On this target, a single tryptophan stands out: it is the only one in the site, and it sits on a helix beside both a greasy leucine and an acidic glutamate. The target is a protein annotated as a toxin, from Alphaproteobacteria, and the sequence shown may be only one of its domains. The binder is a nanobody, a single antibody domain that makes contact mainly through three loops, CDR1 to CDR3. No laboratory measurements were used here: structures and binding outcomes alike are computed predictions.

Target sequence: MPAPEKQRYRLTPKALGDLEEIWRYSAETWSSDQADIYIDELSHLFETIAVSPDMARERTEFTPPVRIHPHRSHLIVYTMERDEVIILRLLGGAQNWQAILSALD

Starting nanobody sequence: QVQLVESGGGLVQAGGSLRLSCTASGRTFLVRRMAWFRQAPGKEREFLATVRWSDGSTYYMDSVKGRFTISRDKGKNTVYLQMDSLKPEDTAVYYCTASIGSYNSNAYWGQGTQVTVSS

This is the structural model for those sequences.
Amino acid sequence: MPAPEKQRYRLTPKALGDLEEIWRYSAETWSSDQADIYIDELSHLFETIAVSPDMARERTEFTPPVRIHPHRSHLIVYTMERDEVIILRLLGGAQNWQAILSALD
Amino acid sequence: QVQLVESGGGLVQAGGSLRLSCTASGRTFLVRRMAWFRQAPGKEREFLATVRWSDGSTYYMDSVKGRFTISRDKGKNTVYLQMDSLKPEDTAVYYCTASIGSYNSNAYWGQGTQVTVSS
């Protein structure tokens, strides 16, 4: 918390579940150490998004509108509310993410 | 869900030392950064120190640098706060927190442990 003026972020319950599945898959596929490294990368990316939330364009084709930032094989789906960034989902790039975002929040 | 339990608080004389512990349980993969805060009566919560879980790197507020040391033991899912040269103004409830990272507003909090420093 070195910079008090930086925007904060939070993860929704669904995004936390997505993160758990990413960790589990990574741990089973490679190792728990590699899974921890990838979660650290994602955590750092969330901090970067919080500093510069406009880095991804707003996609108004979804209701409510979202922003999508790709990272490796995943898409970070987020939105903005007043004082913070809301991480909505962490989806695999091969998933039918358009359908997921249109049908569920 | 991550549950955090602090321990090691108590009454200590000025100039003394105390070591606080905080053990994480539950969905501990969510614990990427742990931190200590304190709150004295009538004051706002004050951030003190943080440690990154993966590599043990630390950051301290100037107010406690040199007197307090944060550390972690990954095998025990535990973070520590070693407090030396304690002063009456260090009297507070000390809270452990865990989060995905910096600036995360859905951090998990322990119930707190009381530290009282007498003159």
């Amino acid at each position: 918390m070195p910079a008090p003026e930086k925007q904060r972020y939070r993860l929704t319950p669904k995004a936390l579940g997505d993160l758990e599945e990413i960790w589990r898959y990574s741990a089973e596929t490679w190792s728990s150490d590699q899974a921890d490294i990838y979660i650290d990368e994602l955590s750092h990316l969330f901090e970067t998004i919080a500093v510069s939330p406009d880095m991804a364009r707003e996609r108004t084709e979804f209701t409510p509108p979202v922003r999508i930032h790709p990272h490796r094989s995943h898409l970070i789906v987020y939105t903005m509310e007043r004082d913070e960034v809301i991480i909505l989902r962490l989806l695999g790039g091969a998933q039918n993410w358009q359908a997921i975002l249109s049908a569920l929040d | 869900q991550v549950q955090l339990v602090e321990s090691g608080g108590g009454l200590v004389q000025a100039g003394g030392s105390l070591r606080l512990s905080c053990t994480a349980s539950g969905r501990t993969f969510l614990v990427r950064r742990m931190a200590w805060f304190r709150q004295a009566p009538g004051k706002e919560r004050e951030f003190l120190a943080t440690v990154r879980w993966s590599d043990g790197s630390t950051y301290y507020m100037d107010s406690v640098k040199g007197r307090f040391t944060i550390s972690r033991d990954k095998g025990k899912n535990t973070v520590y706060l070693q407090m030396d040269s304690l002063k009456p103004e260090d009297t507070a409830v000390y809270y452990c927190t865990a989060s995905i990272g910096s600036y995360n507003s859905n951090a998990y909090w322990g119930q707190g442990t009381q530290v009282t420093v007498s003159s």

Residues are numbered sequentially along each chain as shown, not by an antibody scheme. The tryptophan is W23 of the target. In the starting model, the binder's F29, in CDR1, lay against it and its neighbors L19 and E20. Nearby, the binder's R27 paired with E20, and its R32 with the target's D36 and D40. CDR3 reached across to the target's S43, F46 and E47 and ran along its strand at Y9. The starting design was the first parent sequence; each step below was compared with the parent sequence of its moment.

## Step 1: R32->Y and S105->V

Two substitutions were made together, R32->Y in CDR1 and S105->V in CDR3, and the pair was predicted to rank far worse. The parent sequence stayed as it was. R32 had formed salt bridges with the target's D36 and D40 and lain against I39, while S105 had hydrogen-bonded to Y9 and E84. The model gave no trustworthy placement for either new residue. Tyrosine carries no positive charge to offer two aspartates, and valine has no polar side-chain group, so either loss may have contributed; the pair cannot say which mattered more.

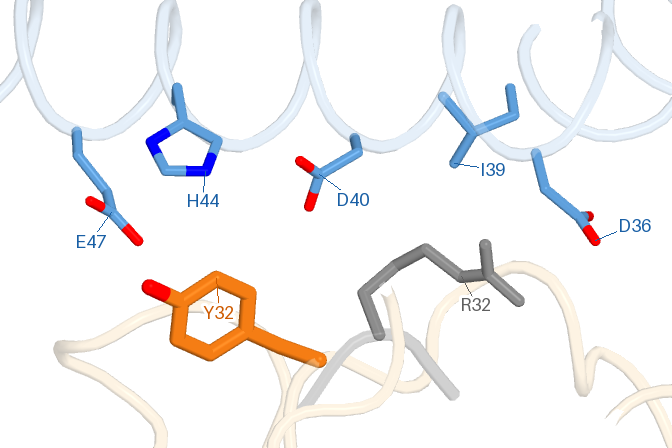
R32->Y in close-up, with the old side chain in gray, the new one in orange and the target's D36, I39, D40, H44 and E47 in blue. In every panel, a dashed line is a polar contact in that particular model; a bond that most other predictions lack is treated as absent in the text.

## Step 2: S102->N

In CDR3, the substitution S102->N was tried alone. It was predicted to rank far worse, so S102 was kept. The serine had sat against the target's E47, and its backbone had hydrogen-bonded to that residue. With asparagine there, no dependable pose emerged. Asparagine is bulkier than serine and still polar, which may have suited this spot poorly, though the old contacts alone do not account for so large a drop.

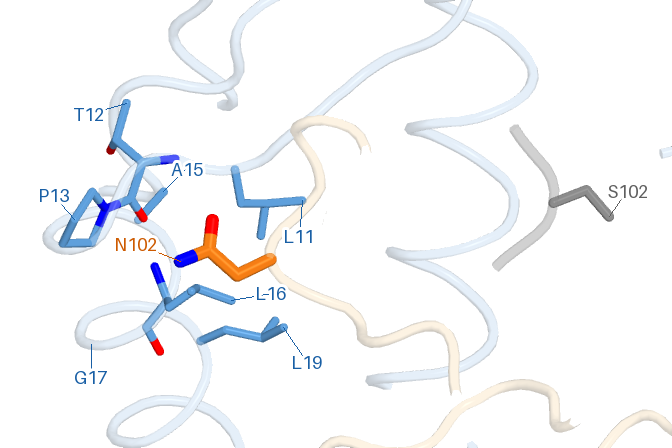
S102->N laid onto the earlier design's pose, with the target's L11, T12, P13, A15, L16, G17 and L19.

## Step 3: S102->I and N104->S

Two CDR3 residues changed at once, S102->I and N104->S. The double substitution was predicted to rank better and became the new parent sequence. I102 kept the backbone hydrogen bond to the target's E47 but no longer lay against that residue's side chain, and S104 still rested on Y9, as N104 had. The contacts therefore show little that is new. Isoleucine's greater hydrophobic surface may have helped, but the two changes came together and neither can be given the credit.

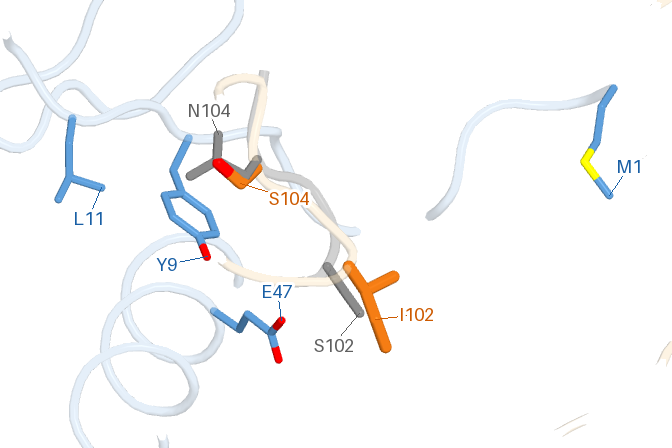
S102->I and N104->S in close-up, with the target's M1, Y9, L11 and E47.

## Step 4: F29->S

The CDR1 phenylalanine was replaced by serine, F29->S, with nothing else altered. The variant was predicted to rank far worse, and the parent sequence kept its phenylalanine. F29 had covered the target's L19, E20 and W23, the greasy patch around the tryptophan. The serine variant had no reliably modelled position. A small polar side chain cannot replace the broad aromatic surface of phenylalanine, which is the likely reason for the loss.

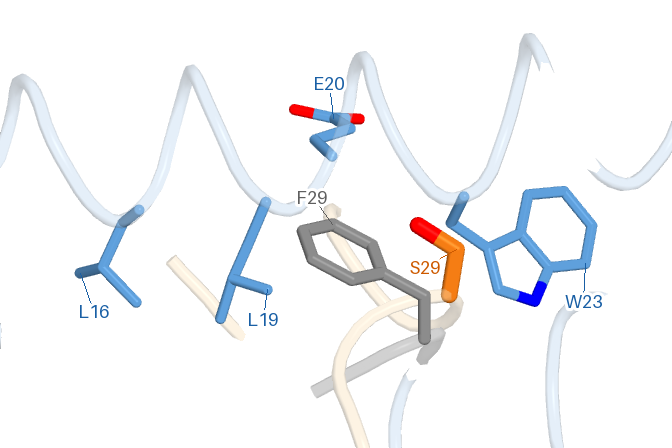
F29->S in close-up, with the target's L16, L19, E20 and W23.

## Step 5: F29->Y and Y103->D

F29->Y in CDR1 was paired with Y103->D in CDR3. Together they were predicted to rank far worse, and neither was carried forward. F29 had again lain against L19, E20 and W23 of the target; Y103 had touched K6, Y9 and E47 and shared a backbone-to-backbone hydrogen bond with Y9. The new residues could not be placed with confidence. Tyrosine adds a polar hydroxyl to a largely greasy contact, and aspartate brings a negative charge near E47, so both are suspects and the pair leaves them unseparated.

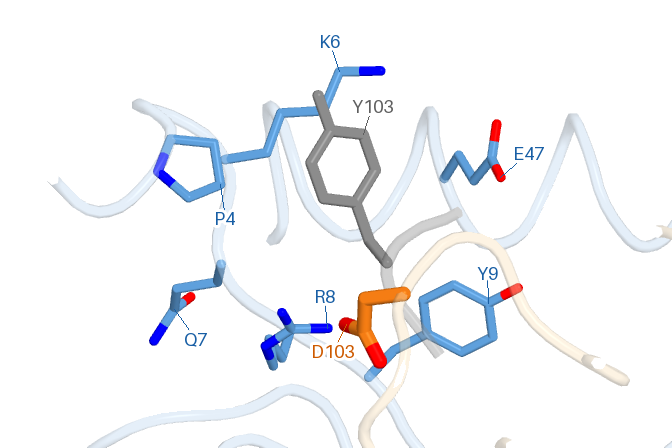
Y103->D laid onto the earlier design's pose, with the target's P4, K6, Q7, R8, Y9 and E47.

## Step 6: S54->D

S54->D was a single substitution in CDR2. Its predicted rank was far worse than that of the parent sequence, which remained in place. S54 had hydrogen-bonded to the target's D40. Once it became aspartate, the computed complex was no longer dependable. The probable cause is charge: an added acid would face the acidic D40, with D36 close by, and like charges repel.

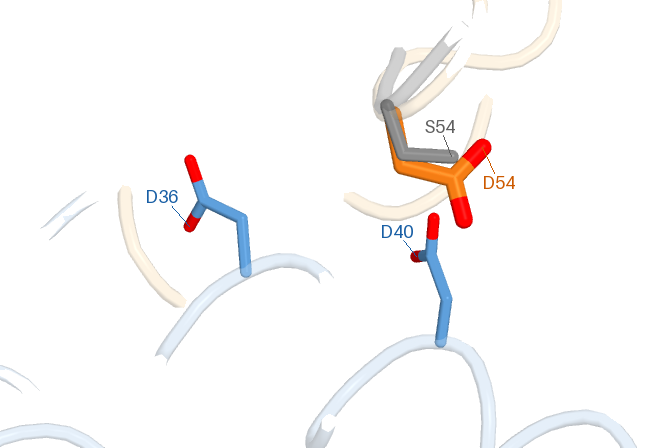
S54->D laid onto the earlier design's pose, with the target's D36 and D40.

## Step 7: R27->V and I100->P

This step joined R27->V in CDR1 to I100->P in CDR3. The result was predicted to rank far worse, and the parent sequence went on unchanged. R27 had formed a salt bridge with the target's E20 and a hydrogen bond to the backbone of L16. I100 had lain against L11 while its backbone bonded to S43. Neither replacement had a credible modelled position. Valine gives up the positive charge, and proline is a poor stand-in where the backbone itself makes a bond; which of the two did the damage was not resolved.

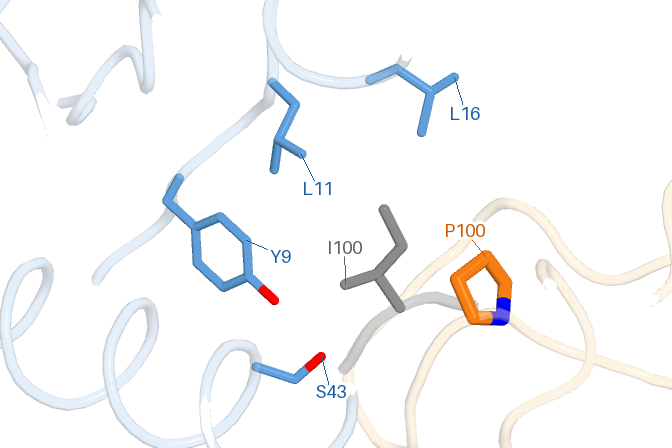
I100->P in close-up, with the target's Y9, L11, L16 and S43.

## Step 8: R27->N and Y103->D

R27->N was combined with Y103->D, a second use of that CDR3 change. The predicted rank was level with the parent sequence, which was retained. N27 only grazed the target's E20, so the salt bridge and the bond to L16 were gone. D103 kept its backbone pairing with Y9 and rested on Q7 in place of K6, Y9 and E47, while I100 shifted from L11 to Y9. The surviving backbone bond may have helped to hold the loop. Since Y103->D was tolerated in this pairing, F29->Y looks the likelier culprit in step 5, though that remains an inference.

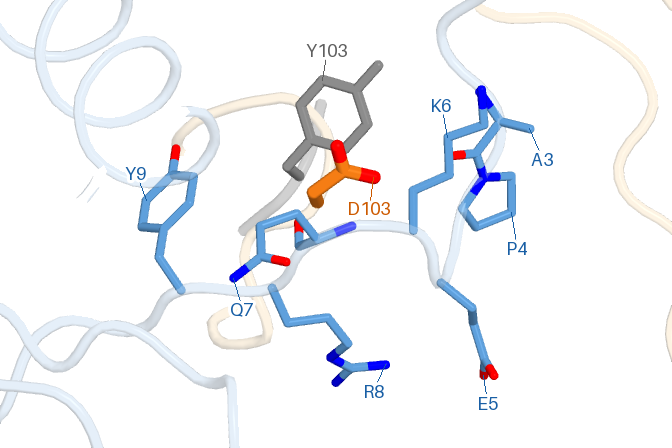
Y103->D in close-up, with the target's A3, P4, E5, K6, Q7, R8 and Y9.

## Step 9: R33->Y

At the end of CDR1, R33->Y was made alone. It was predicted to rank better, and Y33 joined the parent sequence. R33 had held no steady contact with the target, and Y33 did little more than graze E47. Elsewhere, I100 no longer touched L11. These contacts do not explain the gain. Because the substitution stood alone, however, the improvement can be assigned to it, even if its cause cannot.

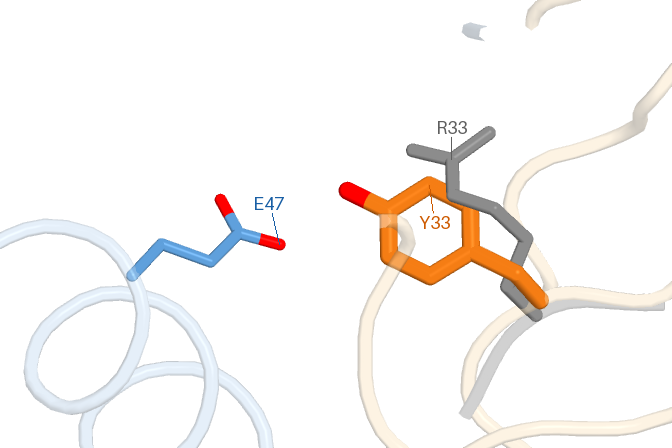
R33->Y in close-up, with the target's E47.

## Step 10: I102->S and S104->N

Both CDR3 residues from step 3 were returned to their starting identities, I102->S and S104->N, now with Y33 present. The variant was predicted to rank far worse, and I102 and S104 stayed. I102 had been lying against the target's M1 with its backbone bonded to E47, and S104 had rested on Y9. The reverted loop had no firm modelled placement. Losing isoleucine's greasy contact with M1 is a plausible reason, but the two residues again moved together.

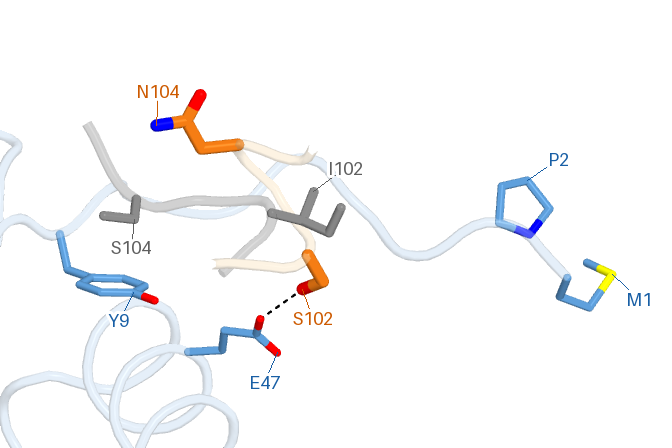
I102->S and S104->N in close-up, with the target's M1, P2, Y9 and E47.

## Step 11: I100->L

I100->L exchanged one greasy CDR3 side chain for another of the same size. The two were predicted to rank about equally, and isoleucine was kept. I100 had touched the target's Y9 and bonded to S43 through its backbone. L100 preserved that bond and lay against L11, L19, S43 and F46, while S105 gained a hydrogen bond to R8. The longer contact list brought no predicted benefit, a reminder that counting neighbors is not the same as ranking designs.

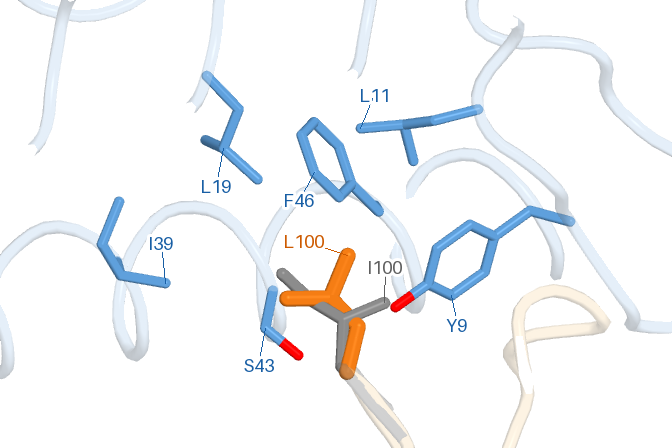
I100->L in close-up, with the target's Y9, L11, L19, I39, S43 and F46.

## Step 12: R32->K

R32->K swapped one positively charged CDR1 residue for another. The outcome was predicted to be no real change, and the parent sequence kept its arginine. R32 had paired with both D36 and D40 of the target and lain against I39. K32 kept the salt bridge to D40 and the contact with I39 but let go of D36, and the binder's Y59 picked up a hydrogen bond to the backbone of M1. The retained positive charge probably explains why lysine was tolerated.

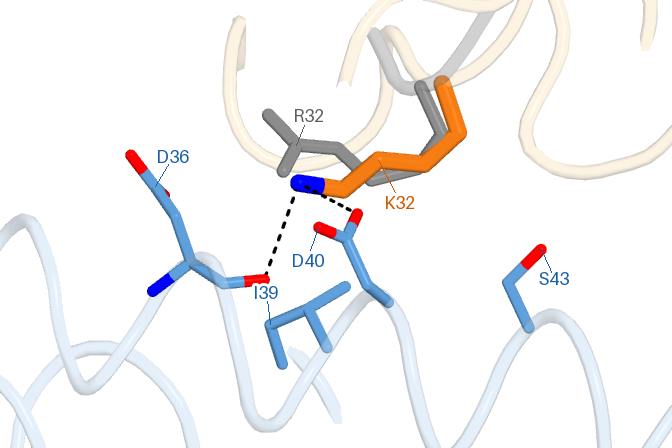
R32->K in close-up, with the target's D36, I39, D40 and S43.

## Step 13: I100->V and I102->N

Two CDR3 isoleucines were altered, I100->V and I102->N. The pair was predicted to rank far worse and was set aside. This time the new residues could be placed. V100 kept its backbone bond to the target's S43 but lost touch with Y9; N102 kept its backbone bond to E47 and lay against that residue instead of M1, which the binder's T50 now touched. Both changes trimmed greasy contact, which may have counted against them, yet so many bonds survived that the contacts do not fully explain the size of the fall.

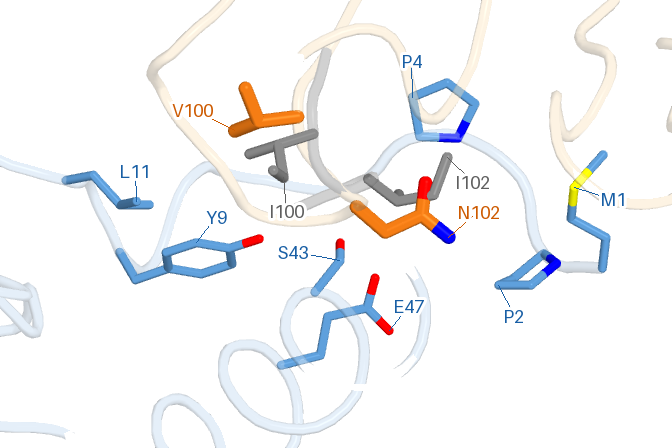
I100->V and I102->N in close-up, with the target's M1, P2, P4, Y9, L11, S43 and E47.

## Step 14: L30->R and I102->M

L30->R in CDR1 was tried with I102->M in CDR3. The combination was predicted to rank far worse, leaving the parent sequence as it stood. L30 had lain against the target's L16, and I102 against M1, with its backbone bonded to E47. No convincing position was modelled for either replacement. Putting a charged arginine where leucine met leucine is the more obvious fault, since methionine is also greasy, but the step did not test them apart.

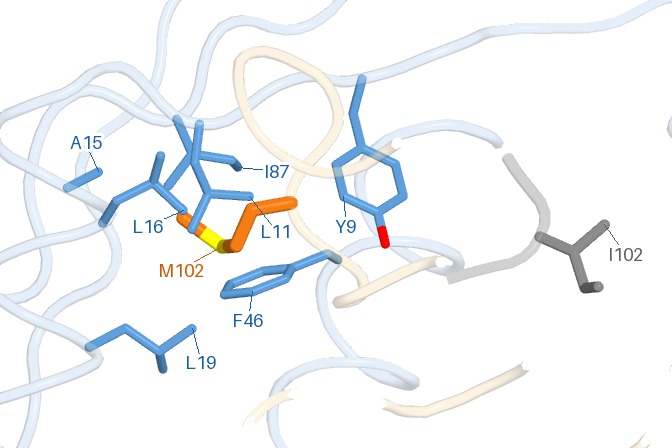
I102->M laid onto the earlier design's pose, with the target's Y9, L11, A15, L16, L19, F46 and I87.

## Step 15: S99->G and Y103->M

In CDR3, S99->G was made together with Y103->M. The pair was predicted to rank better, and both residues entered the parent sequence. Position 99 had no steady contact with the target before or after. M103 kept the backbone pairing with Y9 and the contacts with Y9 and E47, exchanging K6 for Q7. Around it, I100 now reached S43 and F46, and S104 bonded to the backbone of Y9. Methionine's flexible, greasy side chain may suit this surface, but the share owed to G99 is unknown.

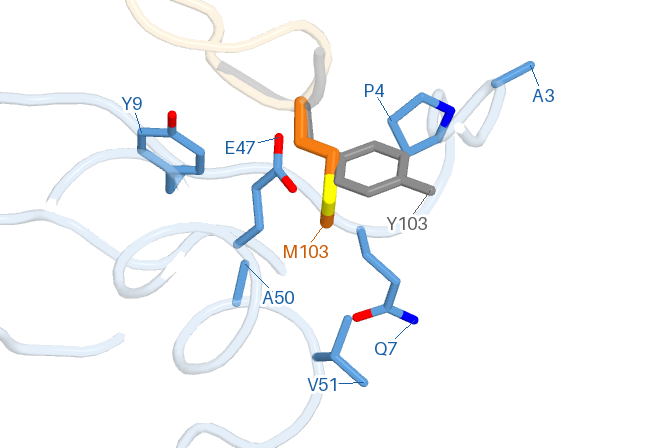
Y103->M in close-up, with the target's A3, P4, Q7, Y9, E47, A50 and V51.

## Step 16: I100->T

I100->T was tested on its own in CDR3. It was predicted to rank far worse, and I100 was retained. The isoleucine had been nestled among Y9, L19, S43 and F46 of the target, with its backbone bonded to S43. The threonine version gave no reliable pose. Threonine is close to isoleucine in shape but smaller and more polar, so the likely cost was lost greasy contact with L19 and F46.

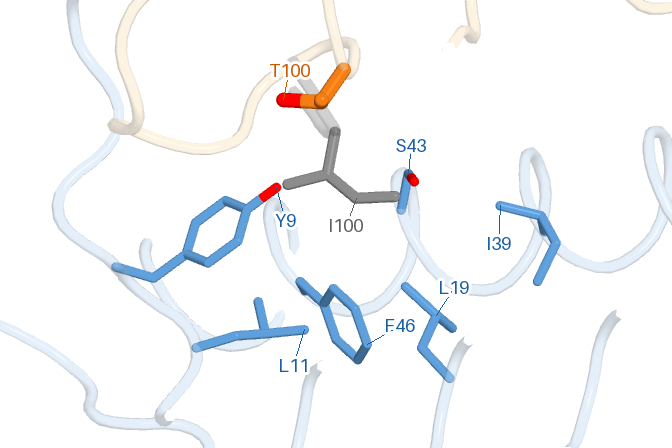
I100->T in close-up, with the target's Y9, L11, L19, I39, S43 and F46.

## Step 17: I102->W

A much larger side chain was placed in CDR3 by I102->W. The predicted rank was about the same, so isoleucine stayed. I102 had touched the target's P4, whereas W102 spread over M1, P2 and A3. M103 also met V51, but I100 lost its contact with F46. Tryptophan's large hydrophobic surface evidently found partners at the target's first residues, and the loss at F46 may have offset that gain.

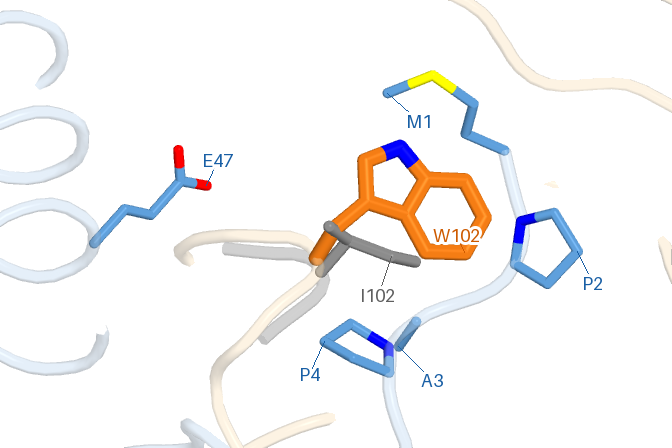
I102->W in close-up, with the target's M1, P2, A3, P4 and E47.

## Step 18: F29->S and I100->T

F29->S and I100->T, each already tried alone, were combined. The double variant was predicted to rank far worse, and the parent sequence was unchanged. Here both residues could be placed. S29 touched only W23, having lost L19 and E20; T100 kept the backbone bond to S43 and bonded to Y9, but gave up its greasy neighbors. L30 gained L16 and L19, and S54 gained a bond to D40, while S104 lost its bond to the backbone of Y9 and N106 its contact with L11. The new polar bonds apparently did not make up for the lost hydrophobic contact.

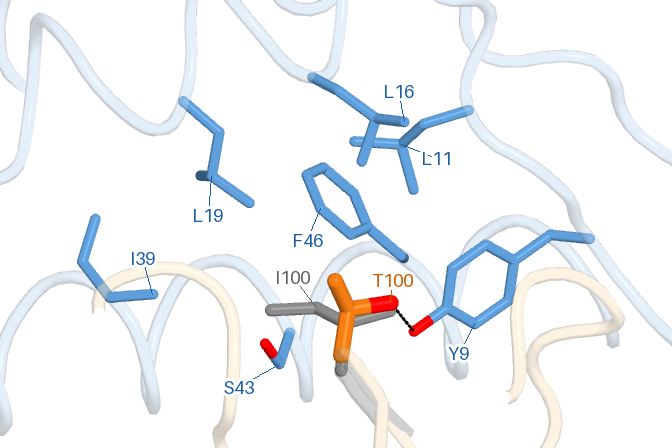
I100->T in close-up, with the target's Y9, L11, L16, L19, I39, S43 and F46.

## Step 19: Y59->M

Y59->M replaced an aromatic residue in CDR2. It was predicted to make no real difference, and Y59 was kept. The tyrosine had only brushed the target's M1 and A3, and M59 only brushed M1. A residue at the margin of the interface has little to lose, which fits the flat result.

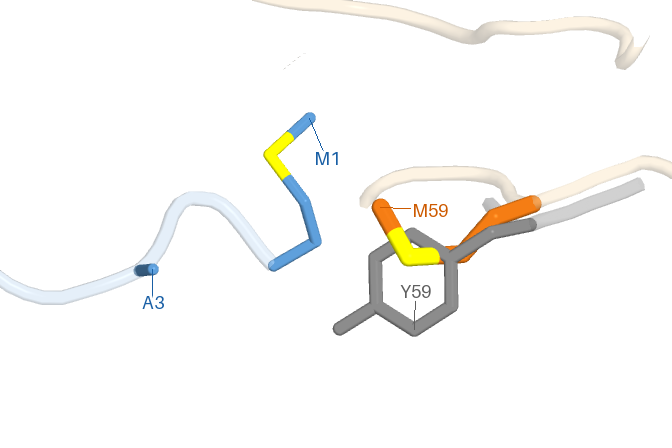
Y59->M in close-up, with the target's M1 and A3.

## The final design

The best design was the parent sequence left by step 15, carrying R33->Y, S99->G, S102->I, Y103->M and N104->S. It was predicted to rank far better than the starting design, with a confidently modelled interface.

Final nanobody sequence: QVQLVESGGGLVQAGGSLRLSCTASGRTFLVRYMAWFRQAPGKEREFLATVRWSDGSTYYMDSVKGRFTISRDKGKNTVYLQMDSLKPEDTAVYYCTAGIGIMSSNAYWGQGTQVTVSS

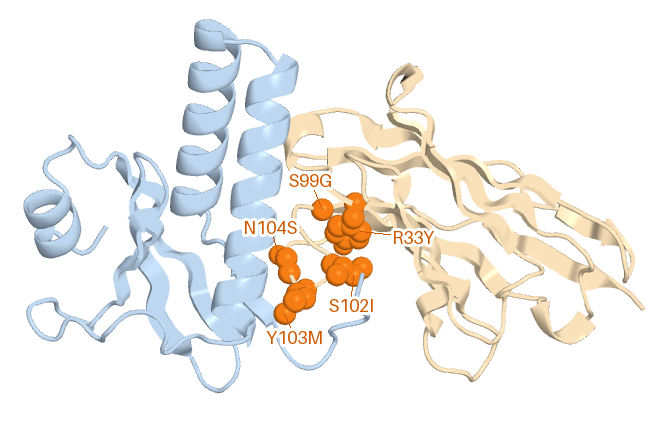
The whole final complex, with the target in pale blue, the binder in pale orange and the side chains that differ from the start as orange spheres.

## What this target wants from a binder

The predictions favor a greasy anchor at each end of the site. At position 29, phenylalanine against the target's L19, E20 and W23 was best: serine failed alone, and tyrosine failed in a pair. At position 100, isoleucine or leucine served equally well near L19, S43 and F46. Threonine failed alone, while valine and proline failed only in company, so the case against them is weaker.

Between these anchors, the acidic pair D36 and D40 favored a positive charge at position 32, where arginine and lysine ranked alike. A negative charge at position 54 was strongly disfavored. The salt bridge from R27 to E20 seemed less essential, since asparagine was tolerated there alongside another change.

Along CDR3, position 102 favored isoleucine or tryptophan over small or polar residues, with methionine left unresolved. Position 103 accepted several side chains while its backbone pairing with Y9 persisted, and methionine came with an improvement shared with G99. Serine at 104 was tested only alongside changes at 102, so its own value is uncertain, as is the need for S105. Tyrosine at 33 helped for reasons the contacts do not show, and position 59 mattered little. Above all, the predictions advise against placing polar side chains in the greasy contacts or acids beside D40.